# Swaps in a minibinder against a DUF4265 domain-containing protein

The target was a DUF4265 domain-containing protein from Actinomycetes.

Target sequence: MTQDAVHPEPVWRERSDFIIGAPLPEPGRSEQLWARRLGEHRFEVCCVPFFLYDVALGDVVTTDAAYDLVEVRVRSGRSVLRAWFGESPLGRAERDAVAADLAAAGGLLEWSSPNLLAVDAADAAVADAVTARLTAREDRGHLVFEVGSRPGGSSG

Starting binder: MINIYSKKDEKTGKLVINGIFKVKLEEEEQTYEVDGLTLKLYKNDDGKSILDITIESGETFSITALKVDKEDDDEPPIADFPIRIVID

In silico complex, binder last:
């Protein structure tokens, strides 16, 4: 059994009916993704990836025979951003306030841990608003962030 | 809902069990037969909801519920078991 990252609170839980795997670059690591089955090996991603790059909520993906993700077939147009609080001076209440601010800007959120927050942005306007807020917080030393997926390209 | 699929990968010989098992929890132990699998649902000593999946070989895999919702004090709680098991 590989070391698997899982999603306890997927943002599209009610839409999902399947679990697929996504191998991560680290040997033996995988991320399990909630998905809606569209065909024998074709799925719509129903959670906001924590570690996987270049896959976003709503992307249509294909899998191999073992249901490991192979390819993104149709991009949803959504973005994924991730905030790391592991070196942050912020306590839990302040981190929750950051998350609430991102949600107010239109983000859909999943916490991987108390230190890692994944944010979905449905379109460019929400992505810009979320990025601006994350940038301001990063500039103040409250977190660091990265882009996990963006329309038309890799994270980076 | 019981969307659990068991498939043997003919190239590798691996058995892959995938799906989501969403179920109302009863006070009694619950048993299901799905796609050649035996599912046993119970609470462990810590009060957590556990799903045991037994395959044809007799090997058993245990999954702890990720979320247990209670809609109403008079209704059984609902548990979700997201499942992905790859067996050599």
């Amino acid at each position: 059994m590989t070391q698997d990252a899982v999603h306890p609170e997927p943002v599209w839980r009610e839409r999902s009916d399947f679990i697929i795997g996504a191998p991560l670059p680290e040997p033996g690591r995988s991320e399990q993704l909630w998905a809606r089955r569209l065909g024998e090996h074709r799925f719509e991603v129903c959670c906001v990836p924590f570690f996987l790059y270049d896959v976003a909520l709503g992307d249509v993906v294909t899998t191999d025979a073992a249901y490991d993700l192979v390819e993104v077939r149709v991009r949803s147009g959504r973005s994924v951003l991730r905030a790391w609080f592991g070196e942050s001076p912020l306590g839990r209440a302040e981190r929750d306030a950051v998350a609430a601010d991102l949600a107010a800007a239109g983000g859909l959120l999943e916490w991987s841990s108390p230190n890692l927050l994944a944010v979905d942005a449905a379109d460019a306007a929400v992505a810009d608003a979320v990025t601006a807020r994350l940038t301001a917080r990063e500039d103040r030393g409250h977190l660091v962030f990265e882009v996990g997926s963006r329309p038309g390209g890799s994270s980076g | 809902m019981i969307n659990i699929y068991s498939k043997k990968d003919e190239k590798t010989g691996k058995l892959v069990i995938n799906g989501i098992f969403k179920v109302k929890l009863e006070e009694e132990e619950q048993t299901y037969e799905v796609d050649g699998l035996t599912l046993k649902l119970y609470k462990n000593d810590d009060g957590k909801s556990i799903l045991d999946i037994t395959i044809e070989s007799g090997e058993t895999f245990s999954i702890t519920a990720l979320k247990v919702d209670k809609e109403d004090d008079d209704e059984p709680p609902i548990a979700d078991f997201p499942i992905r098991i790859v067996i050599d």

All structures here were modeled, and all binding outcomes are predictions from those models rather than measurements.

## V16I

V16I, in the binder's second strand, was predicted to improve binding. The starting design had no reliable placement on the target, whereas this mutant docked with Ile16 against target Ala66. Isoleucine keeps valine's strand-friendly branching and adds a carbon, which may have helped it reach that small side chain. The mutant became the incumbent, the design on which further swaps were made.

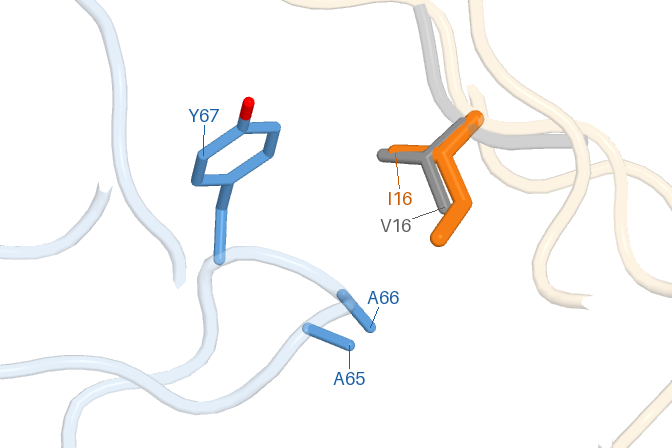
V16I near target Ala65, Ala66 and Tyr67, with the old side chain gray, the new one orange and target residues blue. These views use one predicted model apiece and draw its polar contacts as dashes; the text counts only contacts that most of the models share.

## I20L

Computed binding went down with I20L. Binder Ile20, also in the second strand, had rested against target Ser16, Asp17, Phe18, Ile19 and Trp34, but the mutant could not be placed reliably. Leucine is the same size and branches farther from the backbone, so shape may have mattered in these surroundings. The incumbent stayed.

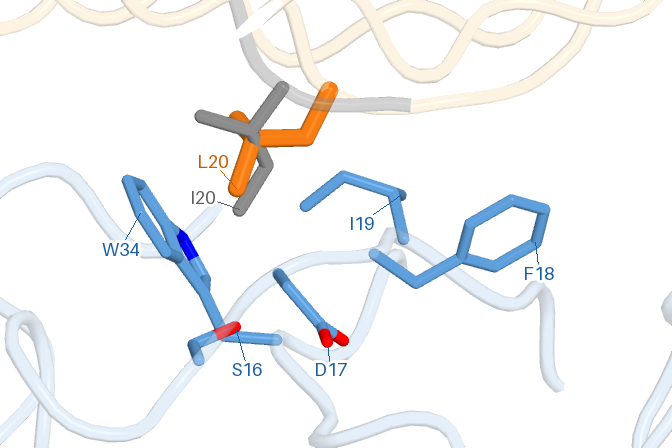
I20L beside target Phe18, Ile19 and Trp34.

## I16R/G19Y/D80G

I16R/G19Y/D80G underperformed badly in silico and was discarded. Binder Ile16 had touched target Ala66, Gly19 had grazed Phe18 and Ile19, and Asp80, in the eighth strand, had formed a salt bridge with Arg13 while leaning on Trp34. No dependable pose remained, and the added charge, added bulk or deleted side chain could each have contributed.

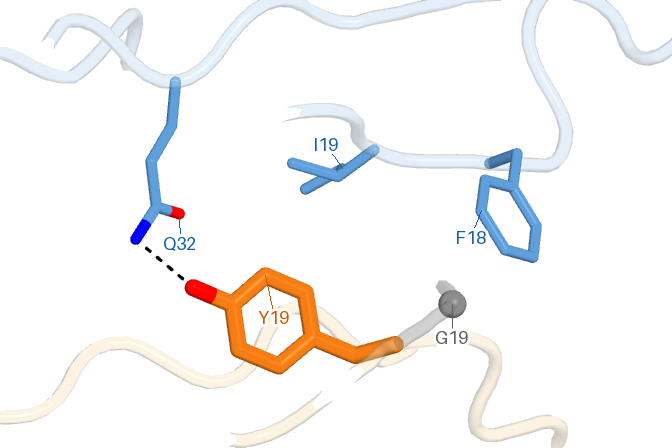
G19Y near target Phe18, Ile19 and Gln32.

## K7Y/L66R

K7Y/L66R was predicted to destabilize the complex severely and was dropped. In the binder's first strand, Lys7 had hydrogen-bonded to the backbone of target Ala65 and lain against Tyr67. In its seventh, Leu66 had brushed target His7 and Pro8. Either a rigid ring at 7 or a charge at 66 might explain why docking became uncertain.

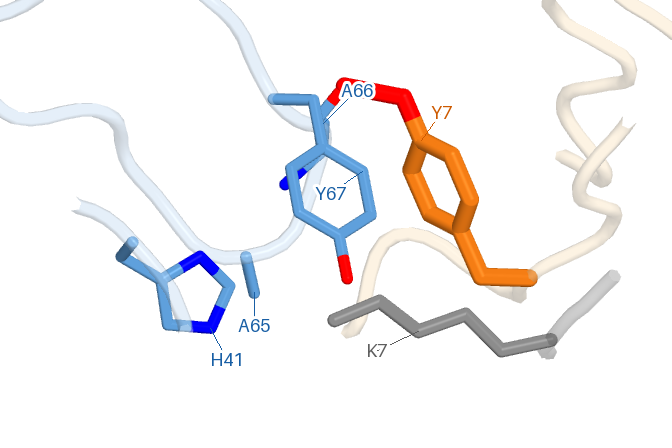
K7Y near target Ala65, Ala66 and Tyr67.

## P82L

P82L sent computed binding sharply down. Binder Pro82, in the eighth strand, had nestled against target Ile19 and Trp34. Leucine would ordinarily suit such hydrophobic partners, yet the mutant had no trustworthy pose, a result the contacts did not explain. The incumbent held.

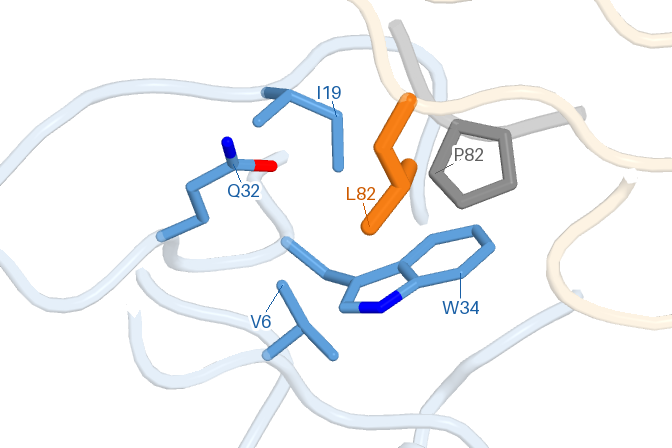
P82L beside target Ile19 and Trp34.

## K7N/P82L

K7N/P82L was predicted to be strongly deleterious and was not kept. It shortened binder Lys7, which had reached target Ala65 and Tyr67, and again replaced the proline facing Ile19 and Trp34. Docking was unreliable, as with P82L alone, so little could be learned about asparagine.

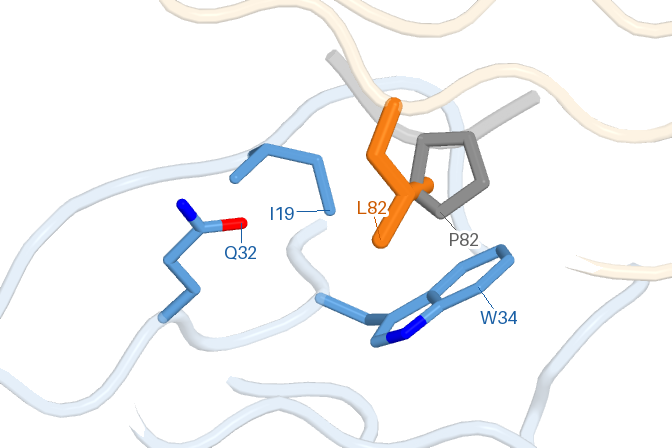
P82L with target Ile19, Gln32 and Trp34.

## I20T/R84L

I20T/R84L was predicted to impair binding greatly and was set aside. Threonine put a polar group in the binder position facing target Phe18, Ile19 and Trp34. Leucine replaced eighth-strand Arg84, which had touched target Gly21 and Tyr67, hydrogen-bonded to the Ala66 backbone and paired with Asp68. Either chemical mismatch could have cost the mutant its defined pose.

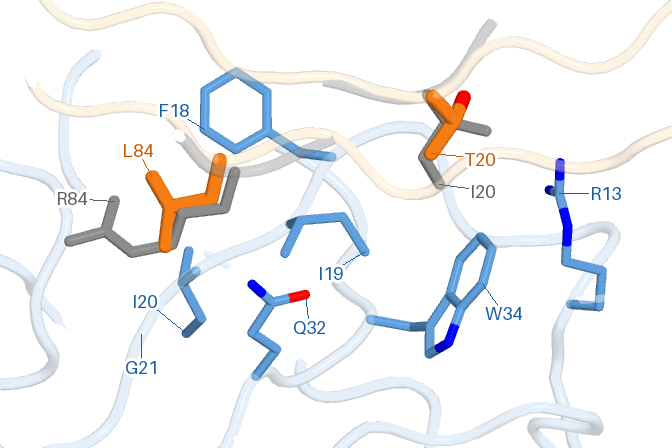
I20T/R84L near target Phe18, Ile19, Gly21 and Trp34.

## D80W

D80W was predicted to be roughly neutral. The binder gave up its salt bridge from Asp80 to target Arg13, and the new ring lay against Arg13, Glu14 and Trp34. Broader packing apparently compensated for the lost charge pair. With no clear gain, the incumbent kept Asp80.

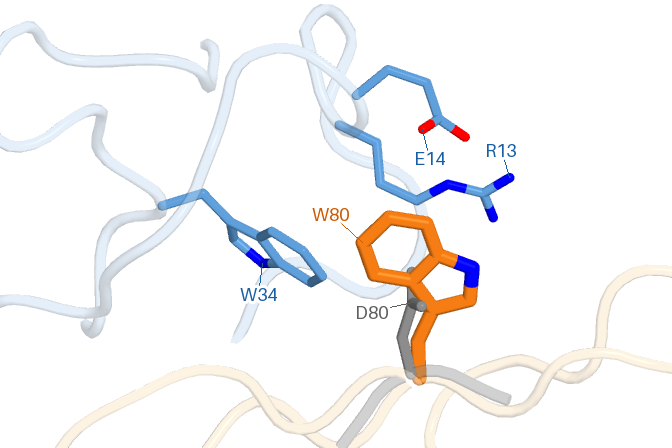
D80W beside target Arg13, Glu14 and Trp34.

## I20L/P82L

I20L/P82L outperformed the incumbent by a wide margin in silico and replaced it. Binder Leu20 kept all of isoleucine's partners, while Leu82 retained target Ile19 and Trp34 and also reached Val6. Elsewhere, binder Lys7 gained a salt bridge to target Glu40, Ile16 reached Tyr67, and Lys22 hydrogen-bonded to the Arg13 backbone. Binder Arg84 lost its contacts with Gly21 and the Ala66 backbone.

Each swap had been deleterious alone in the predictions. Because both positions faced target Ile19 and Trp34, the leucines plausibly fitted that patch only as a pair. Testing swaps singly can hide such coupling.

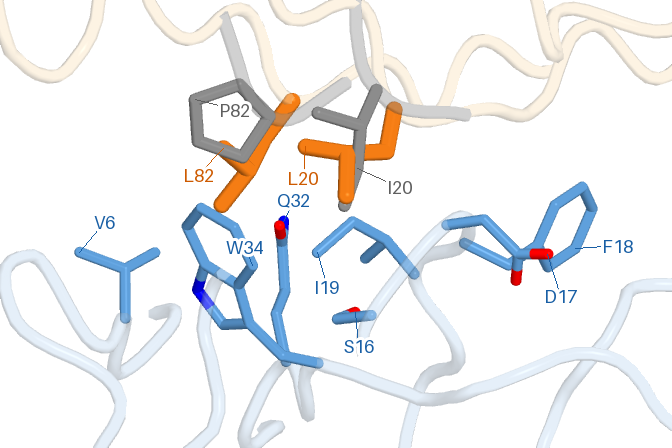
I20L/P82L with target Val6, Phe18, Ile19 and Trp34.

## K7N/K67Y

With K7N/K67Y, computed binding fell steeply, and the incumbent remained. Binder Asn7 only skimmed target Ala65 and Tyr67, losing lysine's salt bridge to Glu40 and hydrogen bond to His41. In the binder's seventh strand, Tyr67 still touched target Glu9 but could not reproduce Lys67's salt bridge to it. Two charge pairs vanished together, so this mutant alone could not show which mattered.

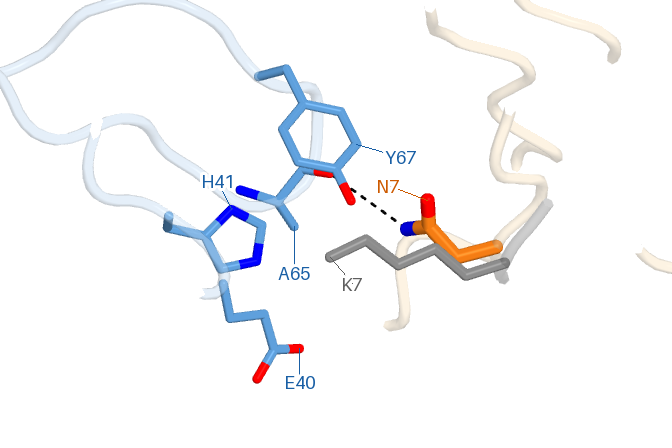
K7N near target Glu40, His41, Ala65 and Tyr67.

## S6A/L20I/L82A

S6A/L20I/L82A was predicted to weaken binding markedly and was rejected. Binder Ser6 had made no lasting target contact, but the other swaps dismantled the leucine pair. Alanine is probably too short to cover target Val6, Ile19 and Trp34 as Leu82 had, which may explain the absence of a credible pose, although no swap was isolated.

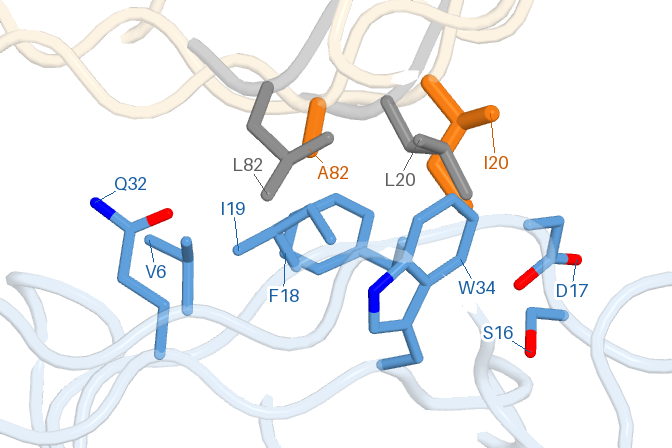
L20I/L82A beside target Val6, Phe18, Ile19 and Trp34.

## K7N/K8Y/F21M

K7N/K8Y/F21M was predicted to stabilize the complex and became the incumbent. Binder Asn7 again gave up the bonds to target Glu40 and His41, and positions 8 and 21 had no persistent target contact before or after. Binder Met1 picked up target Asp17, while Leu20 lost Ser16. These contacts did not account for the gain.

The result did show that the design could do without Lys7, suggesting that K67Y, and its lost bridge to target Glu9, had been the likelier problem in K7N/K67Y.

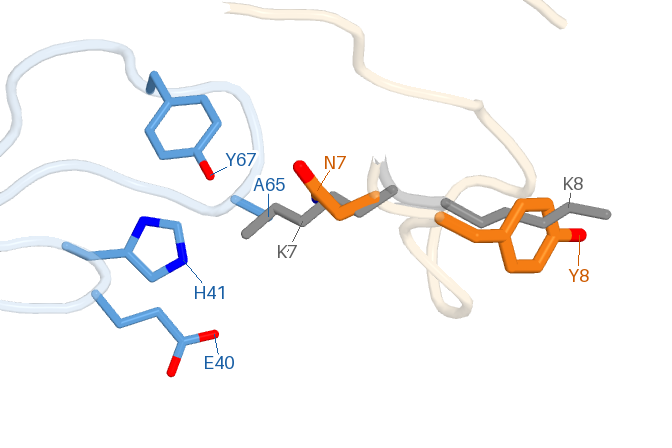
K7N/K8Y near target Glu40, His41, Ala65 and Tyr67.

## G19L/K22D/I78W

G19L/K22D/I78W fell far below the incumbent in silico, had no reliable pose and was discarded. Binder Lys22, in the second strand, had hydrogen-bonded to the backbone of target Arg13 and Ser16 despite the like charge of Arg13. Aspartate offered the opposite charge, but its short side chain cannot donate such bonds. Added bulk at binder Gly19 and Ile78, which had only grazed the target, was another possible cause.

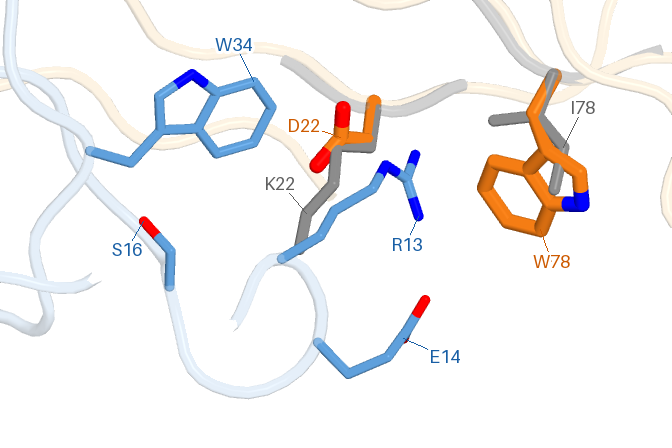
K22D/I78W, laid onto the earlier design's pose, near target Arg13, Glu14, Ser16 and Trp34.

## N7D/L20Y/R84Y

N7D/L20Y/R84Y was predicted to be highly deleterious and was not adopted. Binder Arg84 had by then lain along target Ile19, Ile20 and Gln32, bonding to the Tyr67 backbone and pairing with Asp68. Tyrosine could not supply that charge, and a ring at binder position 20 may have crowded target Ile19 and Trp34. With a new charge at 7 as well, the loss of a defined pose had no single identifiable cause.

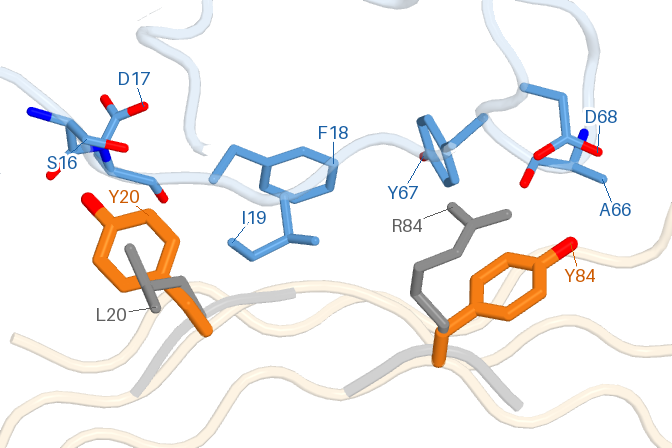
L20Y/R84Y, laid onto the earlier design's pose, near target Phe18, Ile19, Tyr67 and Asp68.

## L20I/L66F

Computed binding dropped heavily with L20I/L66F, so the incumbent stood. The mutant recreated the Ile20/Leu82 combination that had docked unreliably before, and it did so again. This fitted the idea of coupled leucines, although phenylalanine might also have been too large where binder Leu66 had met target Val6 and Pro8.

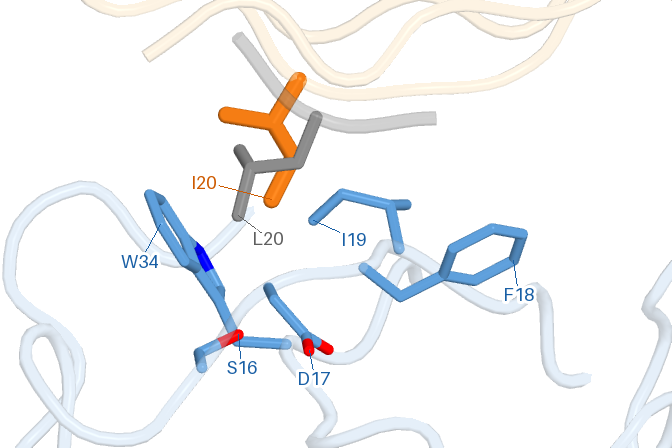
L20I beside target Phe18, Ile19 and Trp34.

## N18L/L20W/K22W

N18L/L20W/K22W was predicted to destabilize the complex greatly and was dropped. All three swaps lay along one face of the binder's second strand. Asn18 had touched target Phe18 and Tyr67 and hydrogen-bonded to the Ile19 backbone, which leucine's side chain cannot do. Bulky tryptophans replaced Leu20 and the backbone-bonding Lys22. Crowding and lost hydrogen bonds were both plausible reasons that no convincing pose emerged.

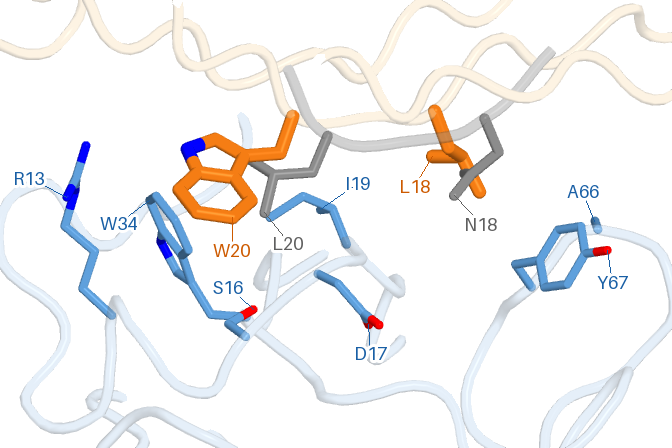
N18L/L20W near target Asp17, Ile19, Trp34 and Tyr67.

## Y5R/I16L/K22R

Y5R/I16L/K22R underperformed substantially in silico and was not kept. Binder Arg5, in the first strand, still touched target Phe18 but brought positive charge close to Arg37. Leu16 kept target Ala66 and lost Tyr67, and binder Asp9, Leu66 and Arg84 also shed contacts. Arg22 preserved lysine's interactions and added a hydrogen bond to target Ser16, so repulsion and thinner packing seemed the likelier causes.

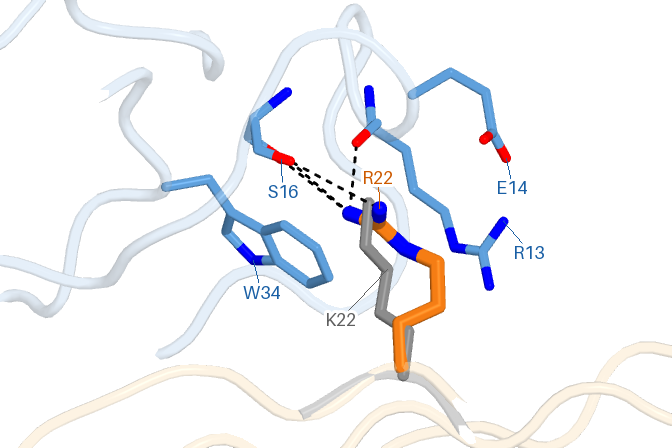
K22R beside target Arg13, Glu14, Ser16 and Trp34.

## What this target wants from a binder

The best design carried V16I, I20L/P82L and K7N/K8Y/F21M. It had a confidently modeled interface and far better predicted binding than the start.

Final binder: MINIYSNYDEKTGKLIINGLMKVKLEEEEQTYEVDGLTLKLYKNDDGKSILDITIESGETFSITALKVDKEDDDEPPIADFLIRIVID

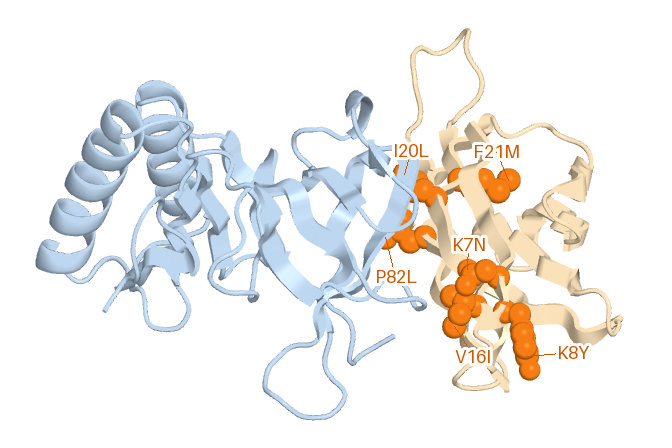
The final complex, with the target pale blue, the binder pale orange and side chains that differ from the start as orange spheres.

The predictions favored a hydrophobic center, with binder Leu20 and Leu82 together covering target Ile19 and Trp34. Around it, they favored binder Ile16 against target Ala66 and Tyr67, and the best design retained Tyr5 on Phe18 and Leu66 on Val6 and Pro8.

The favored polar contacts were hydrogen bonds from binder Asn18 and Lys22 to the target backbone, and salt bridges from binder Lys67 to target Glu9 and Arg84 to Asp68. These positions were only ever changed in combination, so their individual importance remained inferred. Binder position 80 accepted aspartate or tryptophan, and position 7 could do without lysine.

The predictions argued against introducing either central leucine without the other. More tentatively, they disfavored aromatic or polar residues at binder position 20, bulk at Gly19, uncharged replacements at 67 and 84, and positive charge near target Arg37.